# Editing an antibody against a nuclease associated modular domain-containing protein

The target, a nuclease associated modular domain-containing protein or one domain of it: MRVKIVKSPDRKKKFRAILEDGRTVDFGASGYSDYTKHKNPSRMRSYVLRHGGRVPKRTIAERDPERIHKMMLDVTSSDKEDWKKSGIDGAGFWSRWYLWGHPTFEGAKKIISKKFGLSFV

The starting antibody Fv: VH: EVQLLESGGGLVQPGGSLRLSCAASGISFYSKYYTYWVRQAPGKGLEWIGSIDGLDPSTTYYADSAKGRFTISRDNSKNTLYLQMNSLRAEDTAVYYCARPLSSRNLAVSLWGQGTLVTVSS VL: DIQMTQSPSSLSASVGDRVTITCQASESISIYGLAWYQQKPGKAPKLLIYRASSLQSGVPSRFSGSGSGTDFTLTISSLQPEDFATYYCQQINVFDPPLLTFGGGTKVEIK

Backbone model:
């Protein structure tokens, strides 16, 4: 399935995901930071935990930024949101992966494409 | 009981101005969908003339035939869309429809008003 | 801008005939943005087919749509007297939907 990310016309949201089948998802609260802005893996881990991510206990004590980033990429389940392909019509999915999956938007797109088979236009 | 109702059509001389209205009931123009103005000259096909964003009413789009002459606006408190037409020409003679989608999974324009006739003639 | 070329511009057919109307896009388009409308004189257009092949609620099953890429078809499997109308294809860019593009229309006359 093809997808496009644009600026959200809802001023309270950062972005809109437009799915090829006509669905749209506004996501990312305006005025708040995200992993693409701060680029801090420890803050990204805190986001994953706050949003119900099923994080193995061994990863909570990790202090190496590159290891934190890599370990959090394997956290694909949440008790609060649907972060799997079934969740692509929800704001939680797009925030988790597009805003909190990688320190760059290009990297986030690559992760989403590889994990879920989506194609960005 | 979802409905769009156009009004304000009539006879106007070339160079004149006219404002059309589209009142919605059972549905809100404040939404994530675009709302469209589409016209049809007598005996001719359907022509898109402009669009307005449902969330940001300052975001509007126009066909080349309308740019600089027509302006779309919306009053959310009255749930009413407007088409201001200036510098009218004979080729603007048409039935004018407002129309929009009803479903988030369907981009097709399924809700149409009955149309209002604009005649531009000496 | 995408152009939609519809053919034929008019046709005459008998009740019971299979009628085929085609629409060609100037470039490849998504099936999700392709729709077909019926319009009777003095009435607003009525949606028949959306997503190229999905039948709108309340539309008789004799209507069907097919196609992909640049070539799309509306078929009426057995023409009825109430099918006298003009038919339009229409596309929306699924990723930038403010623009609507209509085909020129096909007038179906019943002999």
């Amino acid at each position: 399935m093809r997808v496009k990310i644009v600026k959200s016309p809802d001023r309270k949201k950062k972005f809109r995901a437009i799915l090829e089948d006509g669905r749209t998802v506004d996501f990312g609260a305006s005025g708040y930071s995200d992993y693409t802005k701060h680029k801090n893996p420890s803050r990204m881990r805190s986001y994953v935990l706050r949003h119900g991510g099923r994080v193995p206990k061994r990863t909570i004590a990790e202090r190496d930024p590159e290891r934190i980033h890599k370990m959090m990429l394997d956290v694909t389940s949440s008790d609060k949101e649907d972060w799997k392909k079934s969740g692509i019509d929800g704001a939680g999915f797009w925030s988790r992966w597009y805003l909190w999956g990688h320190p760059t938007f290009e990297g986030a797109k690559k992760i989403i494409s590889k994990k879920f088979g989506l194609s960005f236009v | 009981e979802v409905q769009l109702l156009e009004s304000g059509g009539g006879l106007v001389q070339p160079g004149g101005s006219l404002r059309l209205s589209c009142a919605a009931s059972g549905i809100s123009f404040y939404s994530k969908y675009y709302t469209y103005w589409v016209r049809q000259a007598p005996g001719k096909g359907l022509e898109w003339i402009g669009s307005i964003d449902g969330l940001d009413p300052s975001t509007t789009y126009y066909a080349d035939s309308a740019k600089g002459r027509f302006t779309i606006s919306r009053d959310n408190s009255k749930n009413t869309l407007y088409l201001q037409m200036n510098s009218l020409r004979a080729e603007d003679t048409a039935v004018y429809y407002c129309a929009r989608p009803l479903s988030s999974r369907n981009l097709a324009v399924s809700l149409w008003g009955q149309g209002t006739l604009v005649t531009v003639s000496s | 801008d995408i152009q939609m070329t519809q053919s034929p511009s008019s046709l005459s057919a008998s009740v019971g005939d299979r009628v085929t109307i085609t629409c060609q896009a100037s470039e490849s388009i998504s099936i999700y943005g392709l729709a077909w409308y019926q319009q009777k004189p003095g009435k607003a257009p009525k949606l028949l087919i959306y997503r190229a092949s999905s039948l709108q609620s309340g539309v008789p099953s004799r209507f069907s749509g097919s196609g992909s890429g640049t070539d799309f078809t509306l078929t009426i499997s057995s023409l009825q007297p109430e099918d006298f109308a003009t038919y339009y294809c229409q596309q929306i860019n699924v990723f930038d939907p403010p623009l609507l593009t209509f085909g020129g229309g096909t007038k179906v006359e019943i002999k």

Residues are numbered sequentially along each chain, not by an antibody scheme. Every structure and outcome here is a computed view of the interface, not a lab measurement.

The site covers target strand residues Arg2 to Lys4, Arg16, Ile18, Leu19 and Gly22 to Asp26, plus loop residues Pro9, Asp10, Glu20, Asp21 and Val121. At the start, the light chain sits around the Glu20/Asp21 turn and the adjoining strands. The heavy chain meets Gly22 to Thr24 and the Pro9/Asp10 loop.

Each round edits the parent, the best design so far.

## Round 1: heavy-chain L55I, light-chain P98A

Problem: Is this variant a predicted improvement over the starting design?

Solution: Yes, and it becomes the parent. In CDR-H2, Leu55 lies against target Pro9 and Asp10, while Ile55 keeps only Pro9. Position 98 in CDR-L3 has no lasting target contact as proline or alanine. The contacts don't explain the gain, and neither edit can claim it alone.

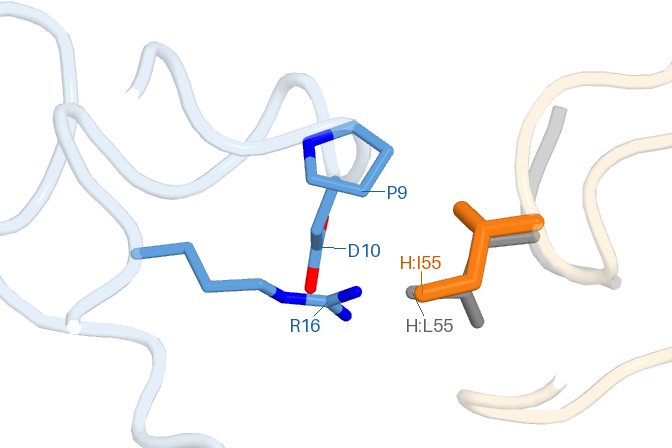
Heavy-chain L55I near target Pro9, Asp10 and Arg16, with the old side chain gray, the new one orange and target residues blue. Throughout, dashed lines are the polar contacts of just the one model drawn; a bond that most other predictions lack is treated as absent in the text.

## Round 2: heavy-chain K32W/I55H

Problem: What is the predicted binding consequence of K32W/I55H?

Solution: A steep decline. In the parent, CDR-H1 Lys32 hydrogen-bonds to the backbone of target Thr24, and Ile55 rests on Pro9. The variant has no reliable placement. Tryptophan may be too bulky beside the strand, or polar histidine may suit the proline ring poorly.

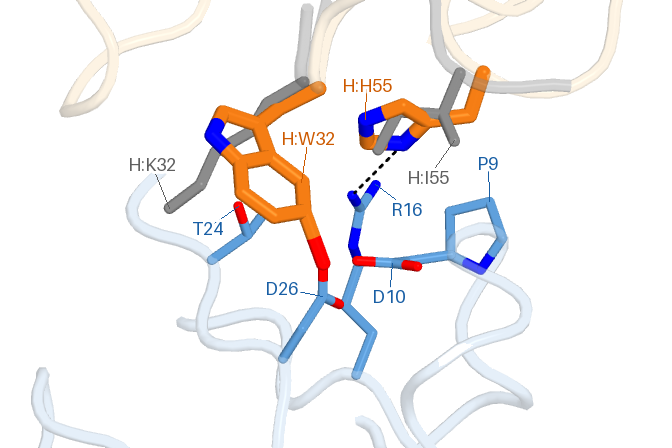
Heavy-chain K32W/I55H with target Pro9, Asp10, Arg16, Thr24 and Asp26.

## Round 3: heavy-chain S104Q, light-chain F95M

Problem: Can this variant out-bind the parent in the prediction?

Solution: No, it falls short. CDR-L3 Phe95 covers target Arg2, Val3, Lys4, Ile18, Glu20 and Val121. Met95 adds Leu19 but gives up Arg2 and Val121. Light-chain Val94 shifts from Glu20 to Asp21 and Gly22, and light-chain Ser30 loses its hydrogen bond to Glu20.

CDR-H3 Ser104 only grazes target Gly22 and Arg23, and Gln104 grazes just Arg23. Flexible methionine probably fills its patch less well than a flat ring, though glutamine may share the blame.

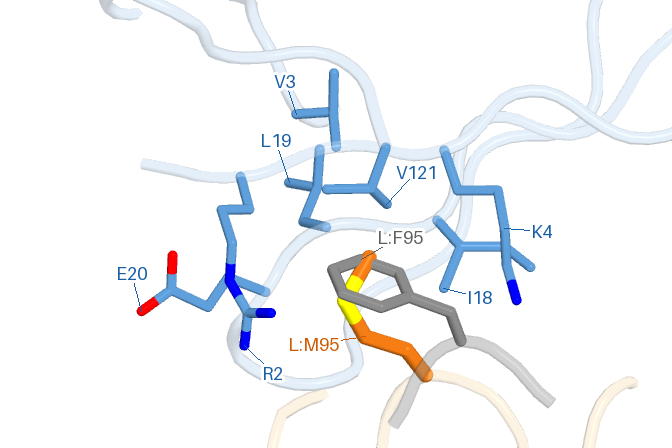
Light-chain F95M among target Arg2, Val3, Lys4, Ile18, Leu19, Glu20 and Val121.

## Round 4: light-chain Y32F

Problem: Is Y32F expected to improve on the parent?

Solution: No, it's on par, and the parent stays. Either ring at this CDR-L1 position sits against target Glu20 and Asp21, so the tyrosine hydroxyl appears dispensable.

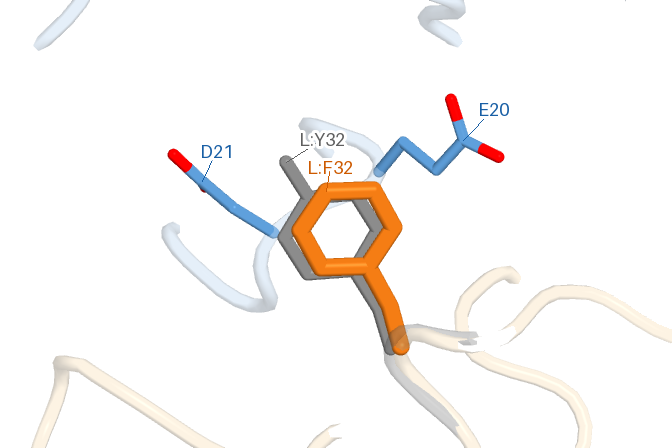
Light-chain Y32F beside target Glu20 and Asp21.

## Round 5: light-chain S30N/F95L

Problem: What does S30N/F95L do to modelled binding?

Solution: It causes a large decline. The variant cannot be placed with confidence, so its contacts are unknown. Longer asparagine may not reproduce the hydrogen bond from CDR-L1 Ser30 to target Glu20. Leucine stays hydrophobic but lacks the broad face that Phe95 lays across the strands.

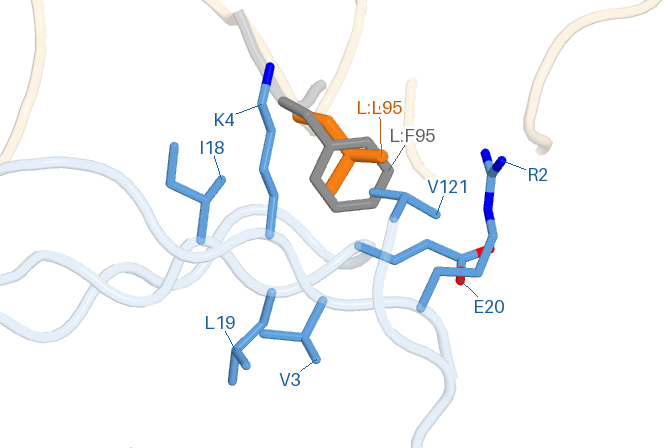
Light-chain F95L with target Arg2 to Lys4, Ile18 to Glu20 and Val121.

## Round 6: light-chain S30P/F95L

Problem: Can S30P/F95L beat the parent's predicted binding?

Solution: No, it falls far short, again without a dependable pose. Proline has no hydrogen-bond donor for target Glu20, and it constrains the loop. Leu95 is common to this round and the last, which makes it a suspect, but both rounds also remove Ser30.

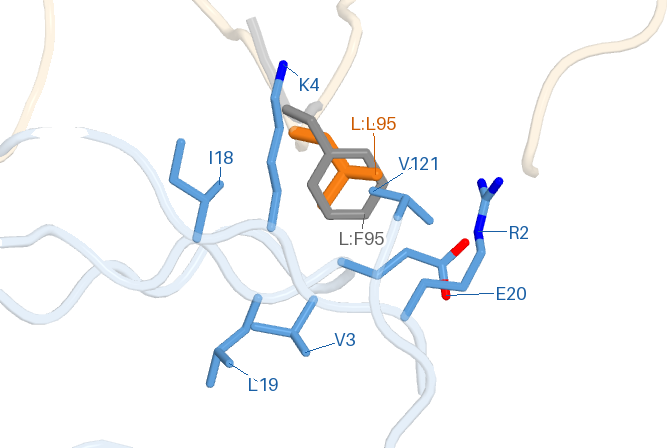
Light-chain F95L, from the S30P/F95L variant, near target Val3, Ile18 and Val121.

## Round 7: heavy-chain I55V, light-chain Y32L/F95M

Problem: Is this variant a computed improvement over the parent?

Solution: No, it's a long step backward, and its position on the target is uncertain. Valine shortens the side chain resting on target Pro9, leucine removes the ring over Glu20 and Asp21, and methionine replaces the ring over Val3 and Ile18. Trimming these surfaces together may leave too little packing.

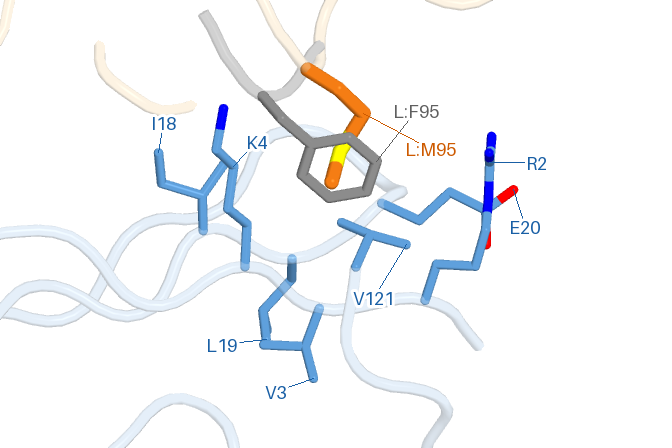
Light-chain F95M with target Arg2 to Lys4, Ile18 to Glu20 and Val121.

## Round 8: light-chain V94K

Problem: What is the expected binding consequence of V94K?

Solution: A sharp decline. CDR-L3 Val94 nestles against target Glu20, and with lysine no convincing pose emerges. Although lysine could in principle pair with glutamate, target Arg2 is also nearby. Charge repulsion or the loss of valine's compact shape could explain the result.

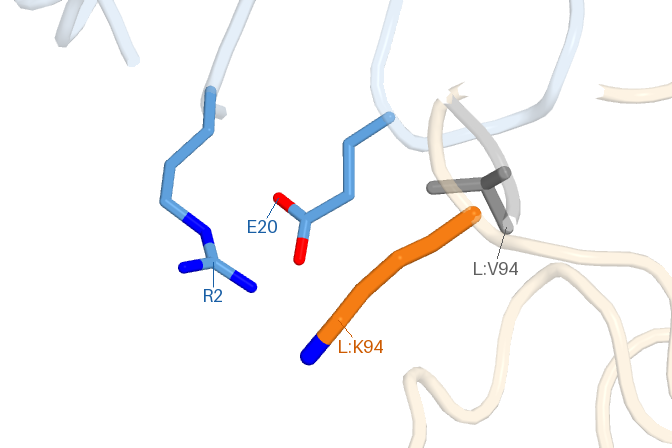
Light-chain V94K near target Arg2 and Glu20.

## Round 9: light-chain S30H/F95G

Problem: Is S30H/F95G predicted to out-bind the parent?

Solution: No, it trails badly and has no trustworthy placement. Glycine removes the whole side chain covering target Val3, Ile18 and Val121, and may loosen CDR-L3. Histidine puts a ring where a small hydroxyl meets Glu20. Either could be costly.

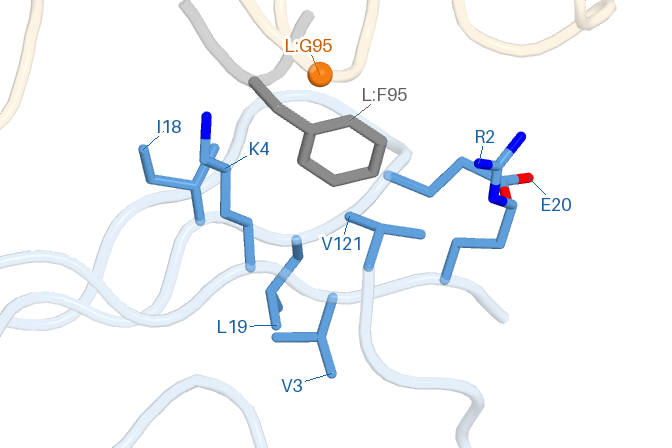
Light-chain F95G with target Arg2 to Lys4, Ile18 to Glu20 and Val121.

## Round 10: heavy-chain K32H, light-chain I92V

Problem: Does this variant improve on the parent's modelled binding?

Solution: Yes, and it takes over as parent. Where Lys32 bonds to the backbone of target Thr24, His32 hydrogen-bonds to Thr24 and, through its own backbone, to Arg16. Heavy-chain Tyr33 gains a hydrogen bond to the target Gly22 backbone, and heavy-chain Arg105 forms a salt bridge with target Asp89.

The richer polar network may help. However, I92V could also contribute indirectly, even though neither residue at that CDR-L3 position steadily touches the target.

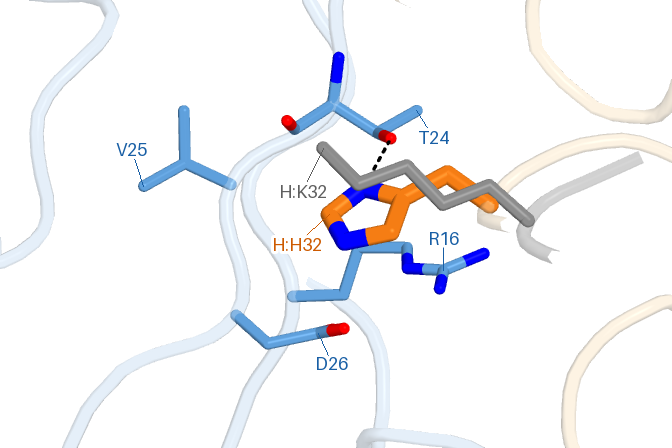
Heavy-chain K32H beside target Arg16, Thr24, Val25 and Asp26.

## Round 11: heavy-chain H32R/R105Y

Problem: What happens to predicted binding with H32R/R105Y?

Solution: It declines. Arg32 bonds to the target Thr24 backbone, but the Arg16 link disappears, as does the bond from heavy-chain Tyr33 to Gly22. In CDR-H3, Tyr105 still lies against target Arg23 and removes a close pairing of positive charges, but it cannot keep the Asp89 salt bridge. Relieving that repulsion apparently isn't enough to offset the other changes.

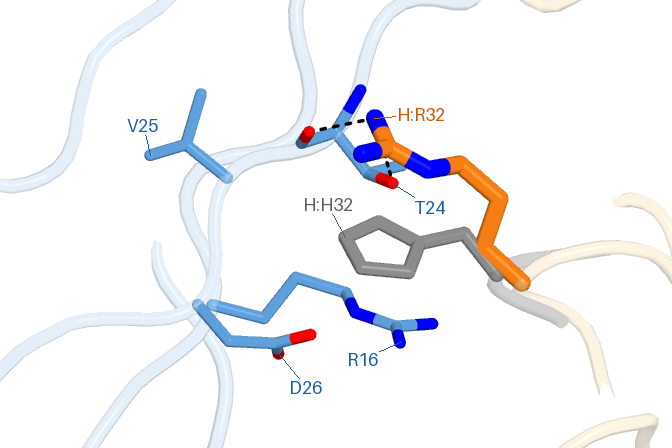
Heavy-chain H32R beside target Arg16, Thr24, Val25 and Asp26.

## Round 12: heavy-chain H32K/D53M

Problem: Can H32K/D53M out-bind the parent in the model?

Solution: No, it ties, and the parent stays. Lys32 hydrogen-bonds to target Thr24, including its backbone, while the links to Arg16, Gly22 and Asp89 from round 10 vanish. In CDR-H2, Met53 settles against target Pro9, which Asp53 only brushes, and heavy-chain Asp56 joins it. Better packing may balance the lost bonds, or those bonds may matter little.

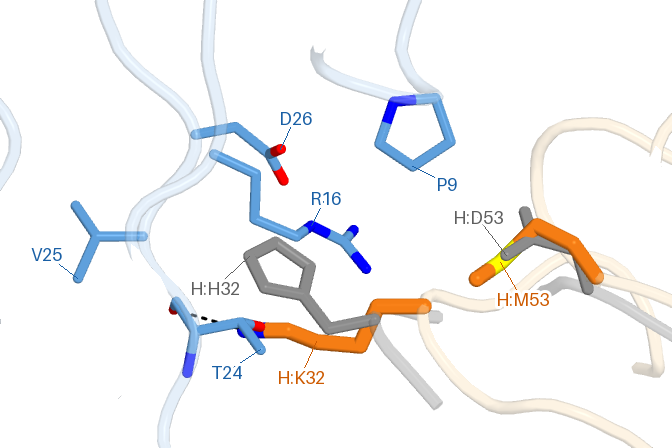
Heavy-chain H32K/D53M with target Pro9, Arg16, Thr24, Val25 and Asp26.

## Round 13: heavy-chain F29L/H32K/A108G

Problem: Is F29L/H32K/A108G a predicted improvement over the parent?

Solution: Yes, and all three edits carry forward. Lys32 returns to the target Thr24 backbone, and heavy-chain Asp56 meets Pro9. The Arg16, Gly22 and Asp89 links go, along with the bond from light-chain Arg51 to the target Asp21 backbone.

Positions 29 in CDR-H1 and 108 in CDR-H3 make no stable target contact before or after. Smaller residues there might let the loops settle differently, but the contacts don't account for the gain. Evidently the His32 network is not essential.

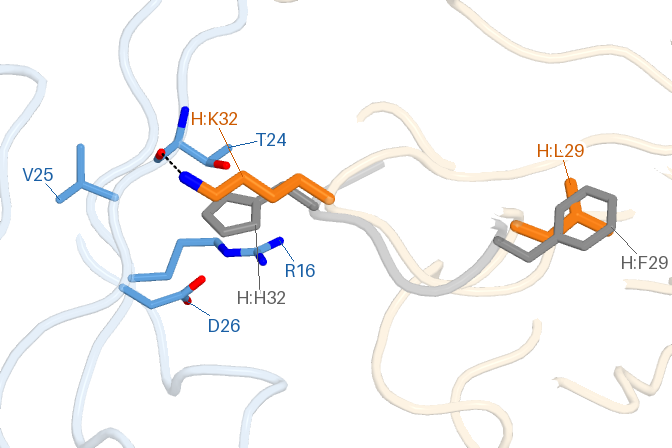
Heavy-chain H32K and F29L, with target Arg16, Thr24, Val25 and Asp26.

## Round 14: heavy-chain L107F, light-chain S30A

Problem: What is the computed binding consequence of this pair?

Solution: A large decline. CDR-H3 Phe107 rests on target Gly22, as Leu107 does. Ala30 lacks serine's hydroxyl, so the Glu20 hydrogen bond gives way to glancing contact with Arg2 and Glu20.

Light-chain Arg51 regains its Asp21 bond, but heavy-chain Asp53 and Asp56 leave Pro9, and Ile55 loses a contact with Asp10 that it has in this parent. The missing hydroxyl may be responsible, or the larger ring may nudge the heavy chain away.

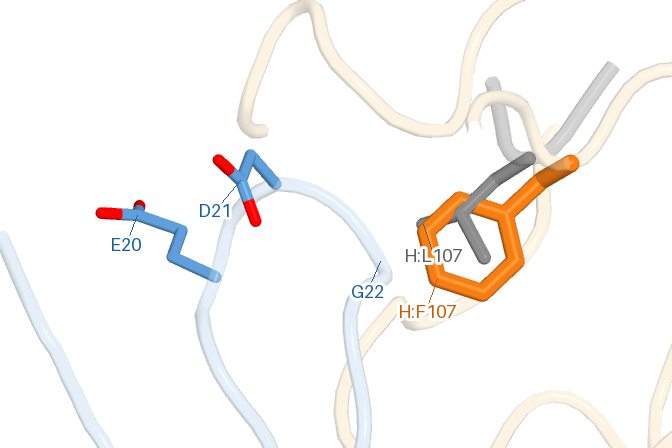
Heavy-chain L107F near target Glu20, Asp21 and Gly22.

## Round 15: light-chain R51S

Problem: Can R51S out-bind the parent in the prediction?

Solution: Yes, it can, and it becomes the parent. CDR-L2 Arg51 has no persistent target contact by this point, and neither does serine. Heavy-chain Asp53 and Asp56 also come off target Pro9, so new contacts don't explain the gain. Removing a long, unpartnered positive side chain may help against a target rich in lysine and arginine.

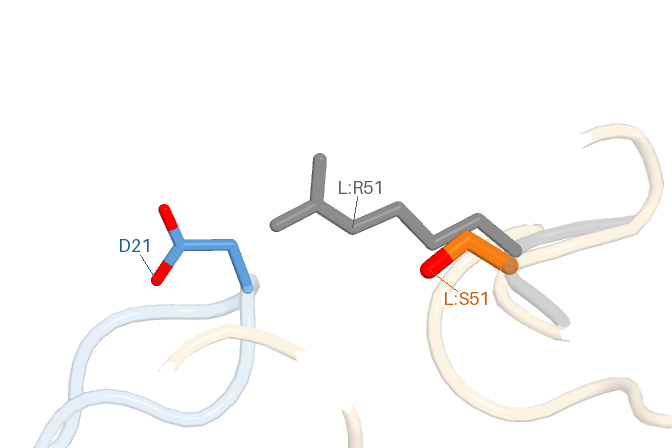
Light-chain R51S with target Asp21.

## Round 16: heavy-chain R105T

Problem: Is R105T expected to improve on the parent?

Solution: No, it's a step backward. Arg105 lies along target Arg23 despite their like charges, whereas short Thr105 makes no lasting target contact. Arginines can pack through their chains and flat guanidinium groups, and here that packing seems to outweigh the repulsion.

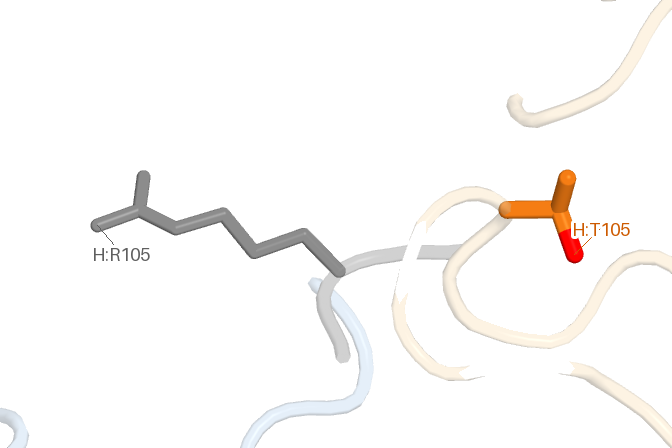
Heavy-chain R105T, with the old binder laid onto the new pose and no target residue close enough to draw.

## The final design

The best design comes from round 15. It carries heavy-chain F29L/L55I/A108G and light-chain R51S/I92V/P98A. Its predicted binding is far better than the start's, and its interface is modelled with confidence.

Final sequence: VH: EVQLLESGGGLVQPGGSLRLSCAASGISLYSKYYTYWVRQAPGKGLEWIGSIDGIDPSTTYYADSAKGRFTISRDNSKNTLYLQMNSLRAEDTAVYYCARPLSSRNLGVSLWGQGTLVTVSS VL: DIQMTQSPSSLSASVGDRVTITCQASESISIYGLAWYQQKPGKAPKLLIYSASSLQSGVPSRFSGSGSGTDFTLTISSLQPEDFATYYCQQVNVFDPALLTFGGGTKVEIK

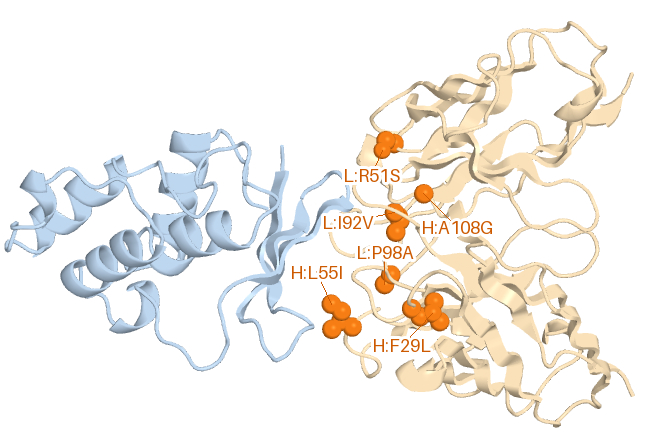
The final complex, with the target pale blue, the binder pale orange and side chains that differ from the start as orange spheres.

## What this target wants from a binder

On the light chain, the predictions favor Phe95 across the target's Val3/Ile18/Val121 patch and the neighboring Arg2, Lys4 and Glu20. Around Glu20, they favor a small hydrogen-bond donor at position 30, compact valine at 94 and either tyrosine or phenylalanine at 32. Every variant replacing Ser30 or Phe95 fares worse, although always alongside another edit.

On the heavy chain, they favor lysine or histidine at 32 to hydrogen-bond with target Thr24, isoleucine at 55 against Pro9 and Asp10, arginine at 105 along Arg23, and leucine at 107 on Gly22. Of these, only position 105 is tested alone.

Most retained edits put smaller side chains at positions without steady target contact, though only light-chain R51S is shown to help by itself. The predictions argue against lysine at light-chain 94 and against shortening heavy-chain Arg105 to threonine just to remove a like charge. Less certainly, they argue against bulky aromatics at heavy-chain 32 and 107.